# Minibinder substitutions against a bacterial PIN domain-containing protein

The target was a bacterial PIN domain-containing protein.

Target sequence: MLTICDTHVLLFWAHEPARLSRRAAAALEQGRAQGQLAIADISLWELALLHERGRLSLPDDVPPALYLRRLLEALRLEVLPITAEIALLSRGPQFRHGDPADRLIGATALQGRRPLISADEKLHAIPELETIW

Starting binder sequence: GLSPDEMLAILQRYIRLLAPVLAELRREGRDTTEEERALVREAHRDRKALYKMWRRIPAASDDGFKLFKALSRVQQLIREIRKAAARARQ

Predicted structure:
């Protein structure tokens, strides 16, 4: 069963693993070993936004798209598309106060009944959404 | 050619040398010394060369993943040192 990672969990894991909780780190390690990790495709857009804002430390000698593809490969991540069902679910009242990307990531996990690795307390509070932190 | 273990050892050495530099720059609000700038230039050059070698290793392998994290950490340290130094000059 796939486990969904939010965008910041990827950055912690790649760059600052000490910021992961013990439960999140274990879930990431097991999920990578079994090929059972995924992201919602909106996380790629979030990474691009963080890069635009100077929040990623990407090498200046590597095209950003190449770096992001290698990141996905190194972490063994599957990329899940946002569907019409996920988009509509993300507009539900349980996601009312999240930003659009958090809503879509949470809805991706909720629609598929898949656990979500996330430090975001707002996502932890969503009924029926299993979160790992 | 370098083995994955040799590549990792080089990157880990740079992490050990660069991390204290960044910590001190942030704590003291000072610019880099010439020795520190030379270290950063050396680390940048070697990271670029090691990145090219890393591309030939399967990224999904355990060695590929370990090297990816080390390469990313060295790059992060270099950028943060340059930013801290620039702030000190203002």
């Amino acid at each position: 069963m796939l486990t969904i990672c939010d965008t910041h969990v990827l950055l912690f894991w790649a760059h600052e693993p000490a910021r992961l909780s013990r439960r999140a780190a274990a879930a990431l390690e097991q999920g990578r070993a079994q090929g059972q990790l995924a992201i919602a495709d909106i996380s790629l857009w979030e990474l691009a936004l963080l890069h635009e804002r100077g929040r990623l430390s990407l090498p200046d000698d590597v095209p950003p798209a190449l770096y992001l593809r290698r990141l996905l490969e190194a972490l063994r991540l599957e990329v899940l598309p946002i569907t019409a069902e996920i988009a509509l679910l993300s507009r539900g009242p349980q996601f009312r106060h999240g930003d659009p990307a958090d809503r879509l990531i949470g809805a991706t996990a909720l629609q598929g009944r898949r656990p979500l690795i996330s430090a975001d307390e707002k996502l932890h509070a969503i009924p029926e959404l299993e979160t790992i932190w | 050619g370098l083995s994955p273990d040799e590549m990792l050892a080089i990157l880990q050495r740079y992490i050990r040398l660069l991390a204290p530099v960044l910590a001190e720059l942030r704590r003291e609000g000072r610019d880099t010394t010439e020795e520190e700038r030379a270290l950063v230039r050396e680390a940048h050059r070697d990271r670029k060369a090691l990145y090219k070698m890393w591309r030939r290793i399967p990224a999904a392998s355990d060695d590929g993943f370990k090297l990816f994290k080390a390469l990313s950490r060295v790059q992060q340290l270099i950028r943060e040192i340059r930013k801290a130094a620039a702030r000190a000059r203002q």

All structures and outcomes described here were computed rather than measured, so they are likely but unverified predictions.

## 1. Ile57Gln

Ile57Gln gave a poorer predicted binder than the starting design, which remained the reference. In a binder loop, Ile57 had only grazed the target's Arg70, whereas Gln57 made a backbone hydrogen bond to it. That added contact did not explain the decline.

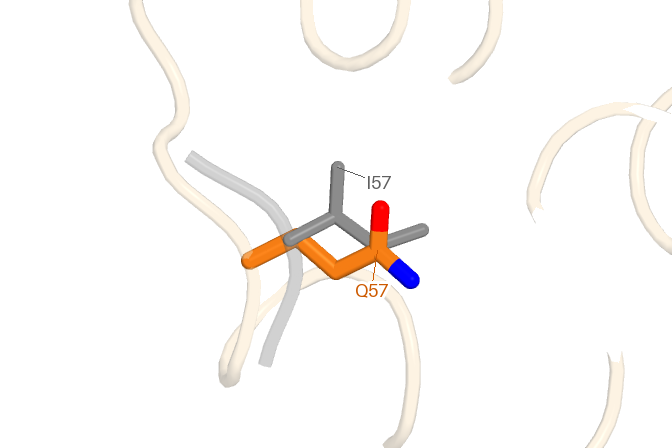
Ile57Gln, with the old side chain in gray and the new in orange; target residues, blue in close-ups, are too distant to appear here. Throughout, dashed lines are the polar contacts of just the one model drawn; a bond that most other predictions lack is treated as absent in the text.

## 2. Ala59Leu

The Ala59Leu mutant was a far poorer predicted binder than the reference. Ala59, in the same loop, had rested against the target's Glu73 and Ala74, but leucine could not be placed with confidence. Its larger, branched side chain may not have fitted so close to the target helix.

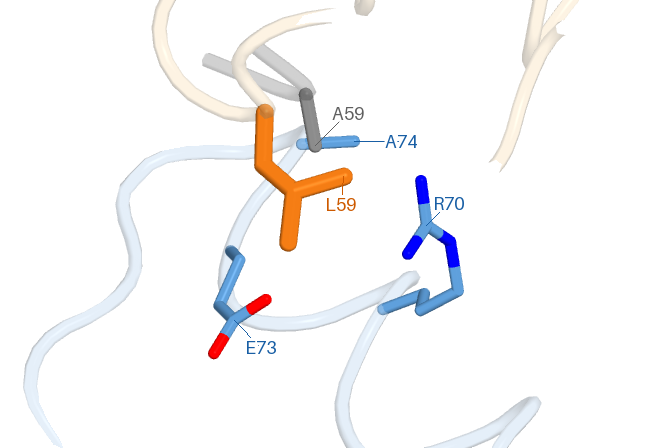
Ala59Leu beside target residues Arg70, Glu73 and Ala74.

## 3. Gln76His

Gln76His produced a better predicted binder and became the reference. On binder helix 3, glutamine had touched only the target's Ser57. Histidine kept that contact, added a hydrogen bond to it and packed against target His15 and Glu16, suggesting that a flat, polar ring suited this site. Nearby, binder Arg73 gained a hydrogen bond to the backbone of target His15.

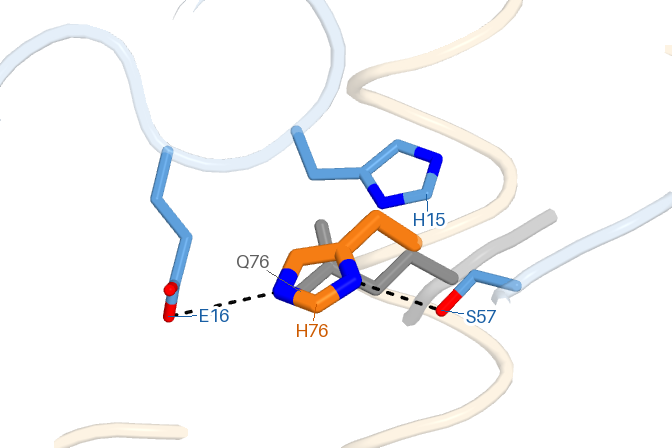
Gln76His with target residues His15, Glu16 and Ser57.

## 4. Tyr51Trp

With Tyr51Trp, the design was a better predicted binder, and the substitution was carried forward. Tyrosine on binder helix 2 had lain against the target's Val62, while tryptophan reached target Tyr67 as well. The larger ring probably covered this hydrophobic patch more fully. Contacts also shifted along binder helix 3, where Phe68 met target Trp13 and Phe65 left target Leu75.

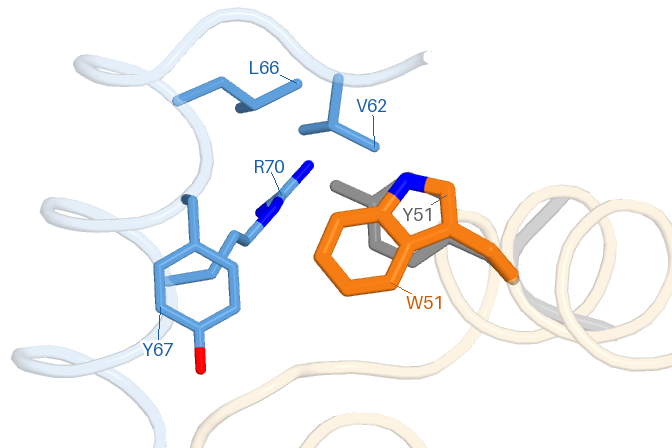
Tyr51Trp among target residues Val62, Leu66, Tyr67 and Arg70.

## 5. Arg73Ala

Arg73Ala made a poorer predicted binder and was not kept. From helix 3, Arg73 had hydrogen-bonded to the backbone of the target's Ala14 and His15 and leaned on its Pro17. Alanine retained only a faint contact with target Ala14, presumably because it lacked arginine's reach and side-chain hydrogen-bond donors.

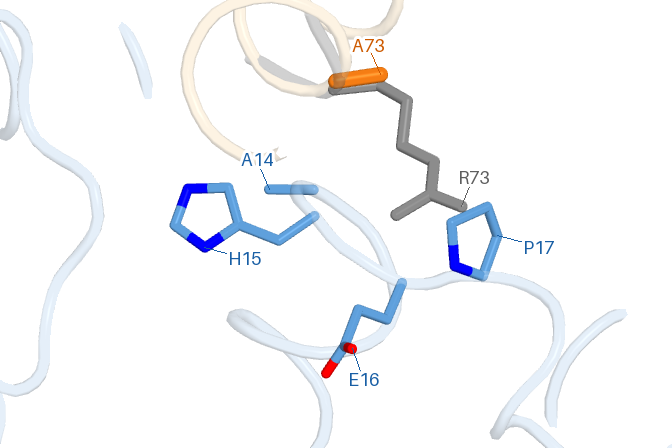
Arg73Ala next to target residues Ala14 through Pro17.

## 6. Ala59Pro

The Ala59Pro mutant was a comparable predicted binder, so the reference stood. Alanine in the reference loop touched the target's Glu73, and proline touched its Arg70 too. Given the leucine result, the position appeared to accept compact residues without rewarding the extra contact.

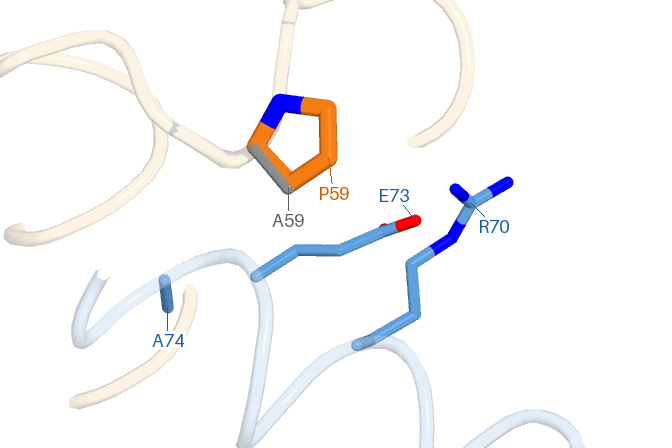
Ala59Pro with target residues Arg70, Glu73 and Ala74.

## 7. Lys48Arg

Lys48Arg yielded neither a better nor a poorer predicted binder, and lysine stayed. Both side chains reached from helix 2 to lie against the target's Asp61, and arginine added a salt bridge with target Asp60. Charge pairs must compete with water, which may explain why this one brought no clear benefit.

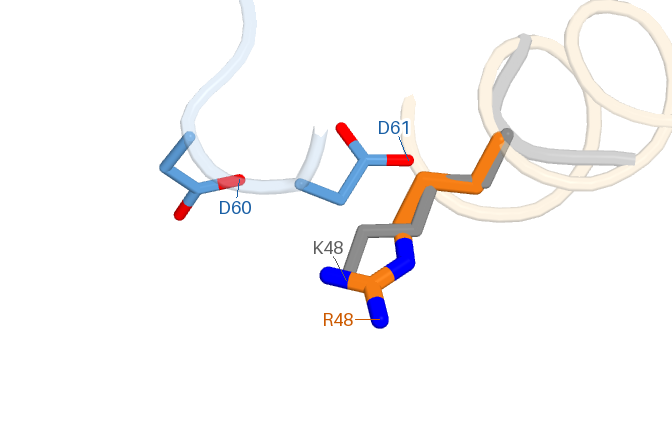
Lys48Arg beside target residues Asp60 and Asp61.

## 8. Phe65Ile

Phe65Ile resulted in a far poorer predicted binder and was dropped. Phenylalanine on helix 3 had packed against the target's Trp13 and Arg32; isoleucine kept both contacts and added target Ala74. However, the adjoining binder loop lost its backbone hydrogen bonds from Ala60 to target Arg32 and Arg76, and from Ser61 to target Arg32. The cost may have come from releasing this stretch of loop altogether.

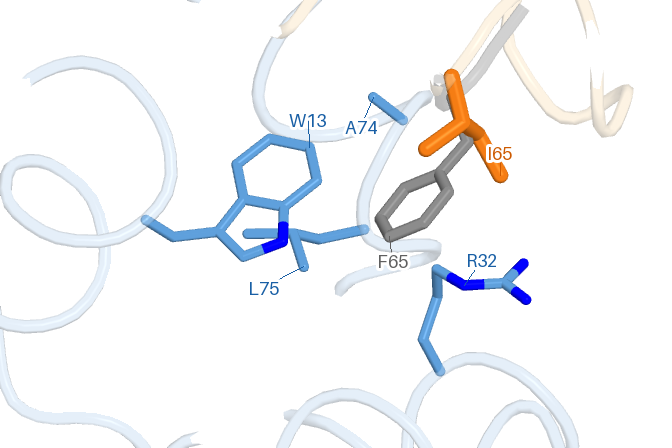
Phe65Ile among target residues Trp13, Arg32, Ala74 and Leu75.

## 9. Ser72Ala

Ser72Ala was a poorer predicted binder than the reference. Serine on helix 3 had sat against the target's Ala14 and hydrogen-bonded to its Tyr67. Alanine preserved the packing but had no hydroxyl for the bond, a likely reason for the decline.

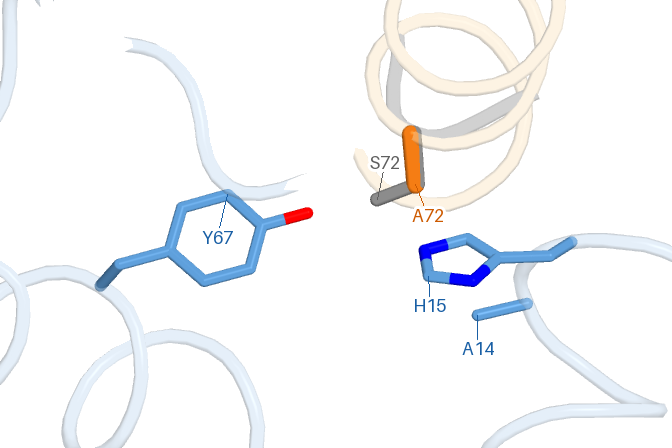
Ser72Ala with target residues Ala14, His15 and Tyr67.

## 10. Lys48Asn

The Lys48Asn substitution gave a poorer predicted binder and was set aside. Lysine had rested on the target's Asp61, whereas asparagine only brushed target Pro59 and Asp60. Binder Arg47 also lost its salt bridge with target Asp61. Since arginine had been tolerated at position 48, this acidic loop seemed to prefer a long, positively charged partner.

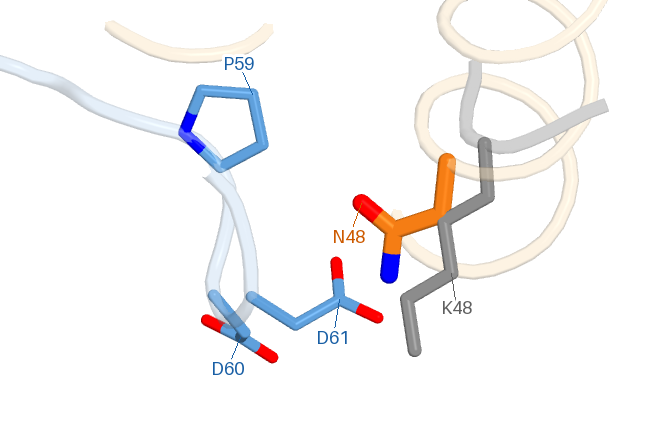
Lys48Asn near target residues Pro59, Asp60 and Asp61.

## 11. Arg79Lys

Arg79Lys left the design a similar predicted binder, and the reference was unchanged. Like arginine, lysine extended from helix 3 to hydrogen-bond with the backbone of the target's Gly54 and Leu56 and to touch its Ser57. It also packed against target Leu56, with no evident benefit.

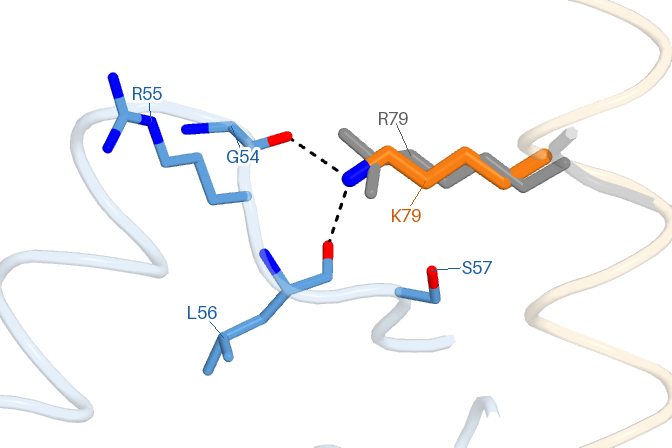
Arg79Lys alongside target residues Gly54 through Ser57.

## 12. Ser72Leu

With Ser72Leu, the design became a far poorer predicted binder, so serine was retained. Leucine still touched the target's Ala14 but lost the hydrogen bond to its Tyr67. On binder helix 2, Arg47 and Lys48 both lost contact with target Asp61. The penalty exceeded alanine's, suggesting that the added bulk disturbed how the binder was seated.

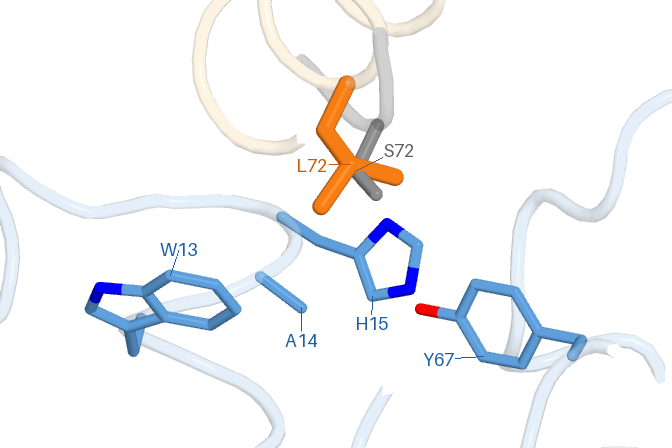
Ser72Leu among target residues Trp13, Ala14, His15 and Tyr67.

## 13. Trp54Tyr

The Trp54Tyr mutant was a better predicted binder and took over as the reference. Tryptophan on helix 2 had simply packed against the target's Arg70, while tyrosine both packed and hydrogen-bonded there. Binder Arg55 and Ile57 gained backbone hydrogen bonds to the same arginine. The smaller, hydroxyl-bearing ring may have let it settle against the binder's backbone.

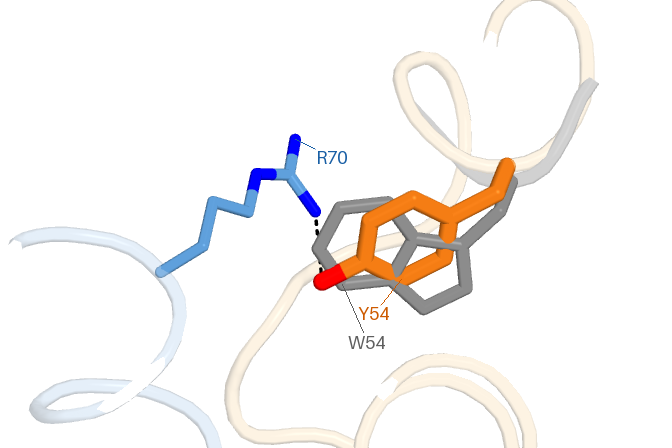
Trp54Tyr beside target residue Arg70.

## 14. Ser72Arg

Ser72Arg produced a far poorer predicted binder and was discarded. Arginine kept serine's contact with target Ala14 and a hydrogen bond to target Tyr67, and added packing against the target's His15 and Tyr67 and a bond to its His15. These contacts did not explain the result, although burying a large, charged group in a site suited to serine could be costly.

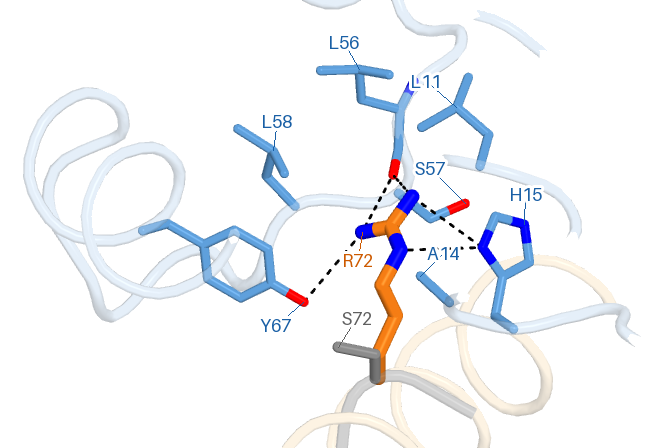
Ser72Arg with surrounding target residues, including Ala14, His15, Leu58 and Tyr67.

## 15. Ile10Leu

As a predicted binder, Ile10Leu was about level with the reference and was not adopted. Neither side chain at this helix 1 position made a consistent target contact. Binder Trp51 lost its contact with target Tyr67, without apparent cost.

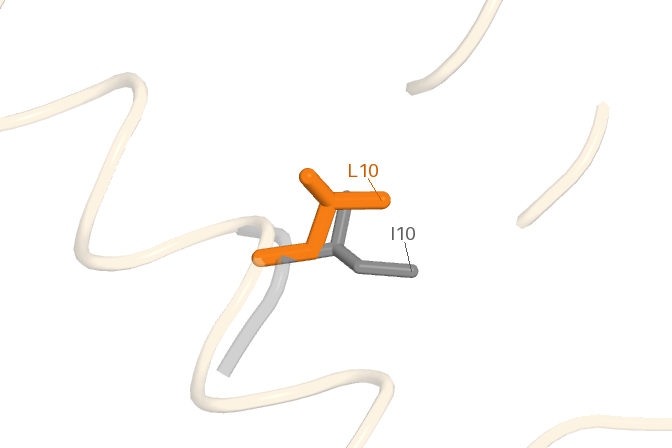
Ile10Leu, with no target residue near enough to be drawn.

## 16. Arg79Thr

Arg79Thr gave a roughly equivalent predicted binder, leaving the reference in place. Arginine in this reference hydrogen-bonded to the target's Ser57 and Gly54 backbone, whereas threonine kept only the packing against that serine. Those bonds therefore appeared to contribute little.

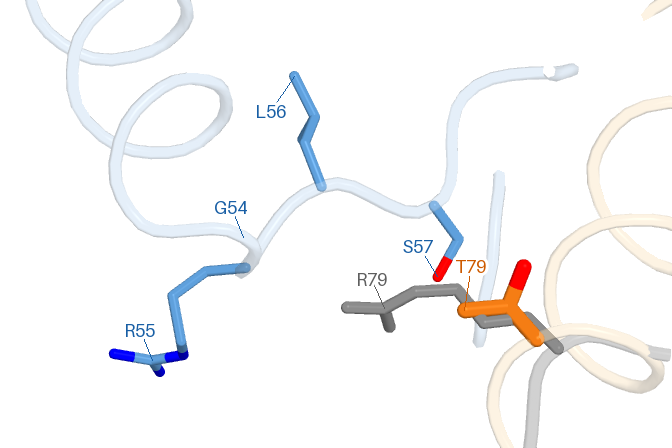
Arr79Thr alongside target residues Gly54 through Ser57.

## 17. Phe65Val

Phe65Val was much the same as the reference as a predicted binder, and phenylalanine stayed. Like isoleucine, valine kept the contacts with target Trp13 and Arg32 and added target Ala74. The binder loop again lost hydrogen bonds, but Ala60 kept its bond to target Arg32 and gained packing against target Arg76. That partial hold might explain the contrast with isoleucine, though the two mutants came from different references.

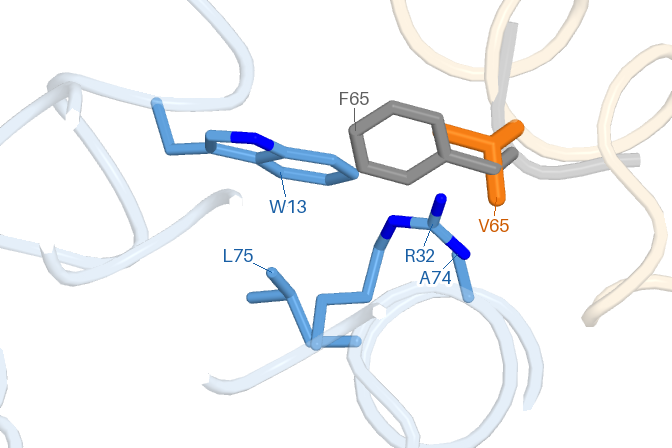
Phe65Val among target residues Trp13, Arg32, Ala74 and Leu75.

## Final design

The best design overall carried Tyr51Trp/Trp54Tyr/Gln76His. It was a far better predicted binder than the start, with a confidently modelled interface.

Final binder sequence: GLSPDEMLAILQRYIRLLAPVLAELRREGRDTTEEERALVREAHRDRKALWKMYRRIPAASDDGFKLFKALSRVQHLIREIRKAAARARQ

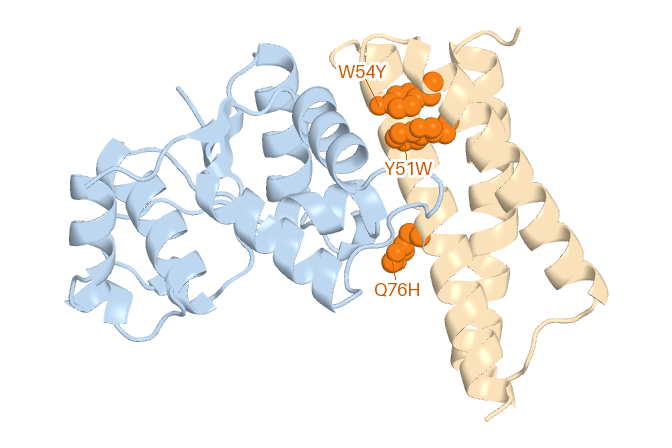
The final complex, with the target in pale blue, the binder in pale orange and the side chains of Tyr51Trp/Trp54Tyr/Gln76His as orange spheres.

## What the target wanted from a binder

On binder helix 2, the predictions favored tryptophan at 51 over the target's Val62 and Tyr67, and tyrosine at 54 to pack and hydrogen-bond with its Arg70. Long, positive side chains suited the acidic loop around target Asp61, with lysine or arginine at 48 beside the salt-bridging binder Arg47.

On helix 3, they favored a small hydroxyl-bearing residue at 72 facing target Tyr67, arginine at 73 to reach the backbone of target His15, and histidine at 76 against the target's His15, Glu16 and Ser57. Binder Asp62 paired with target Arg32 and Arg76, and binder Phe68 covered a largely hydrophobic patch, but neither was varied. Position 79 tolerated lysine or threonine, and position 65 accepted phenylalanine or valine.

The predictions weighed most heavily against bulky replacements at binder positions 59 and 72 and against isoleucine at 65. They also disfavored glutamine at 57, asparagine at 48 and alanine at 72 or 73. Extra contacts alone did not reliably make a better predicted binder.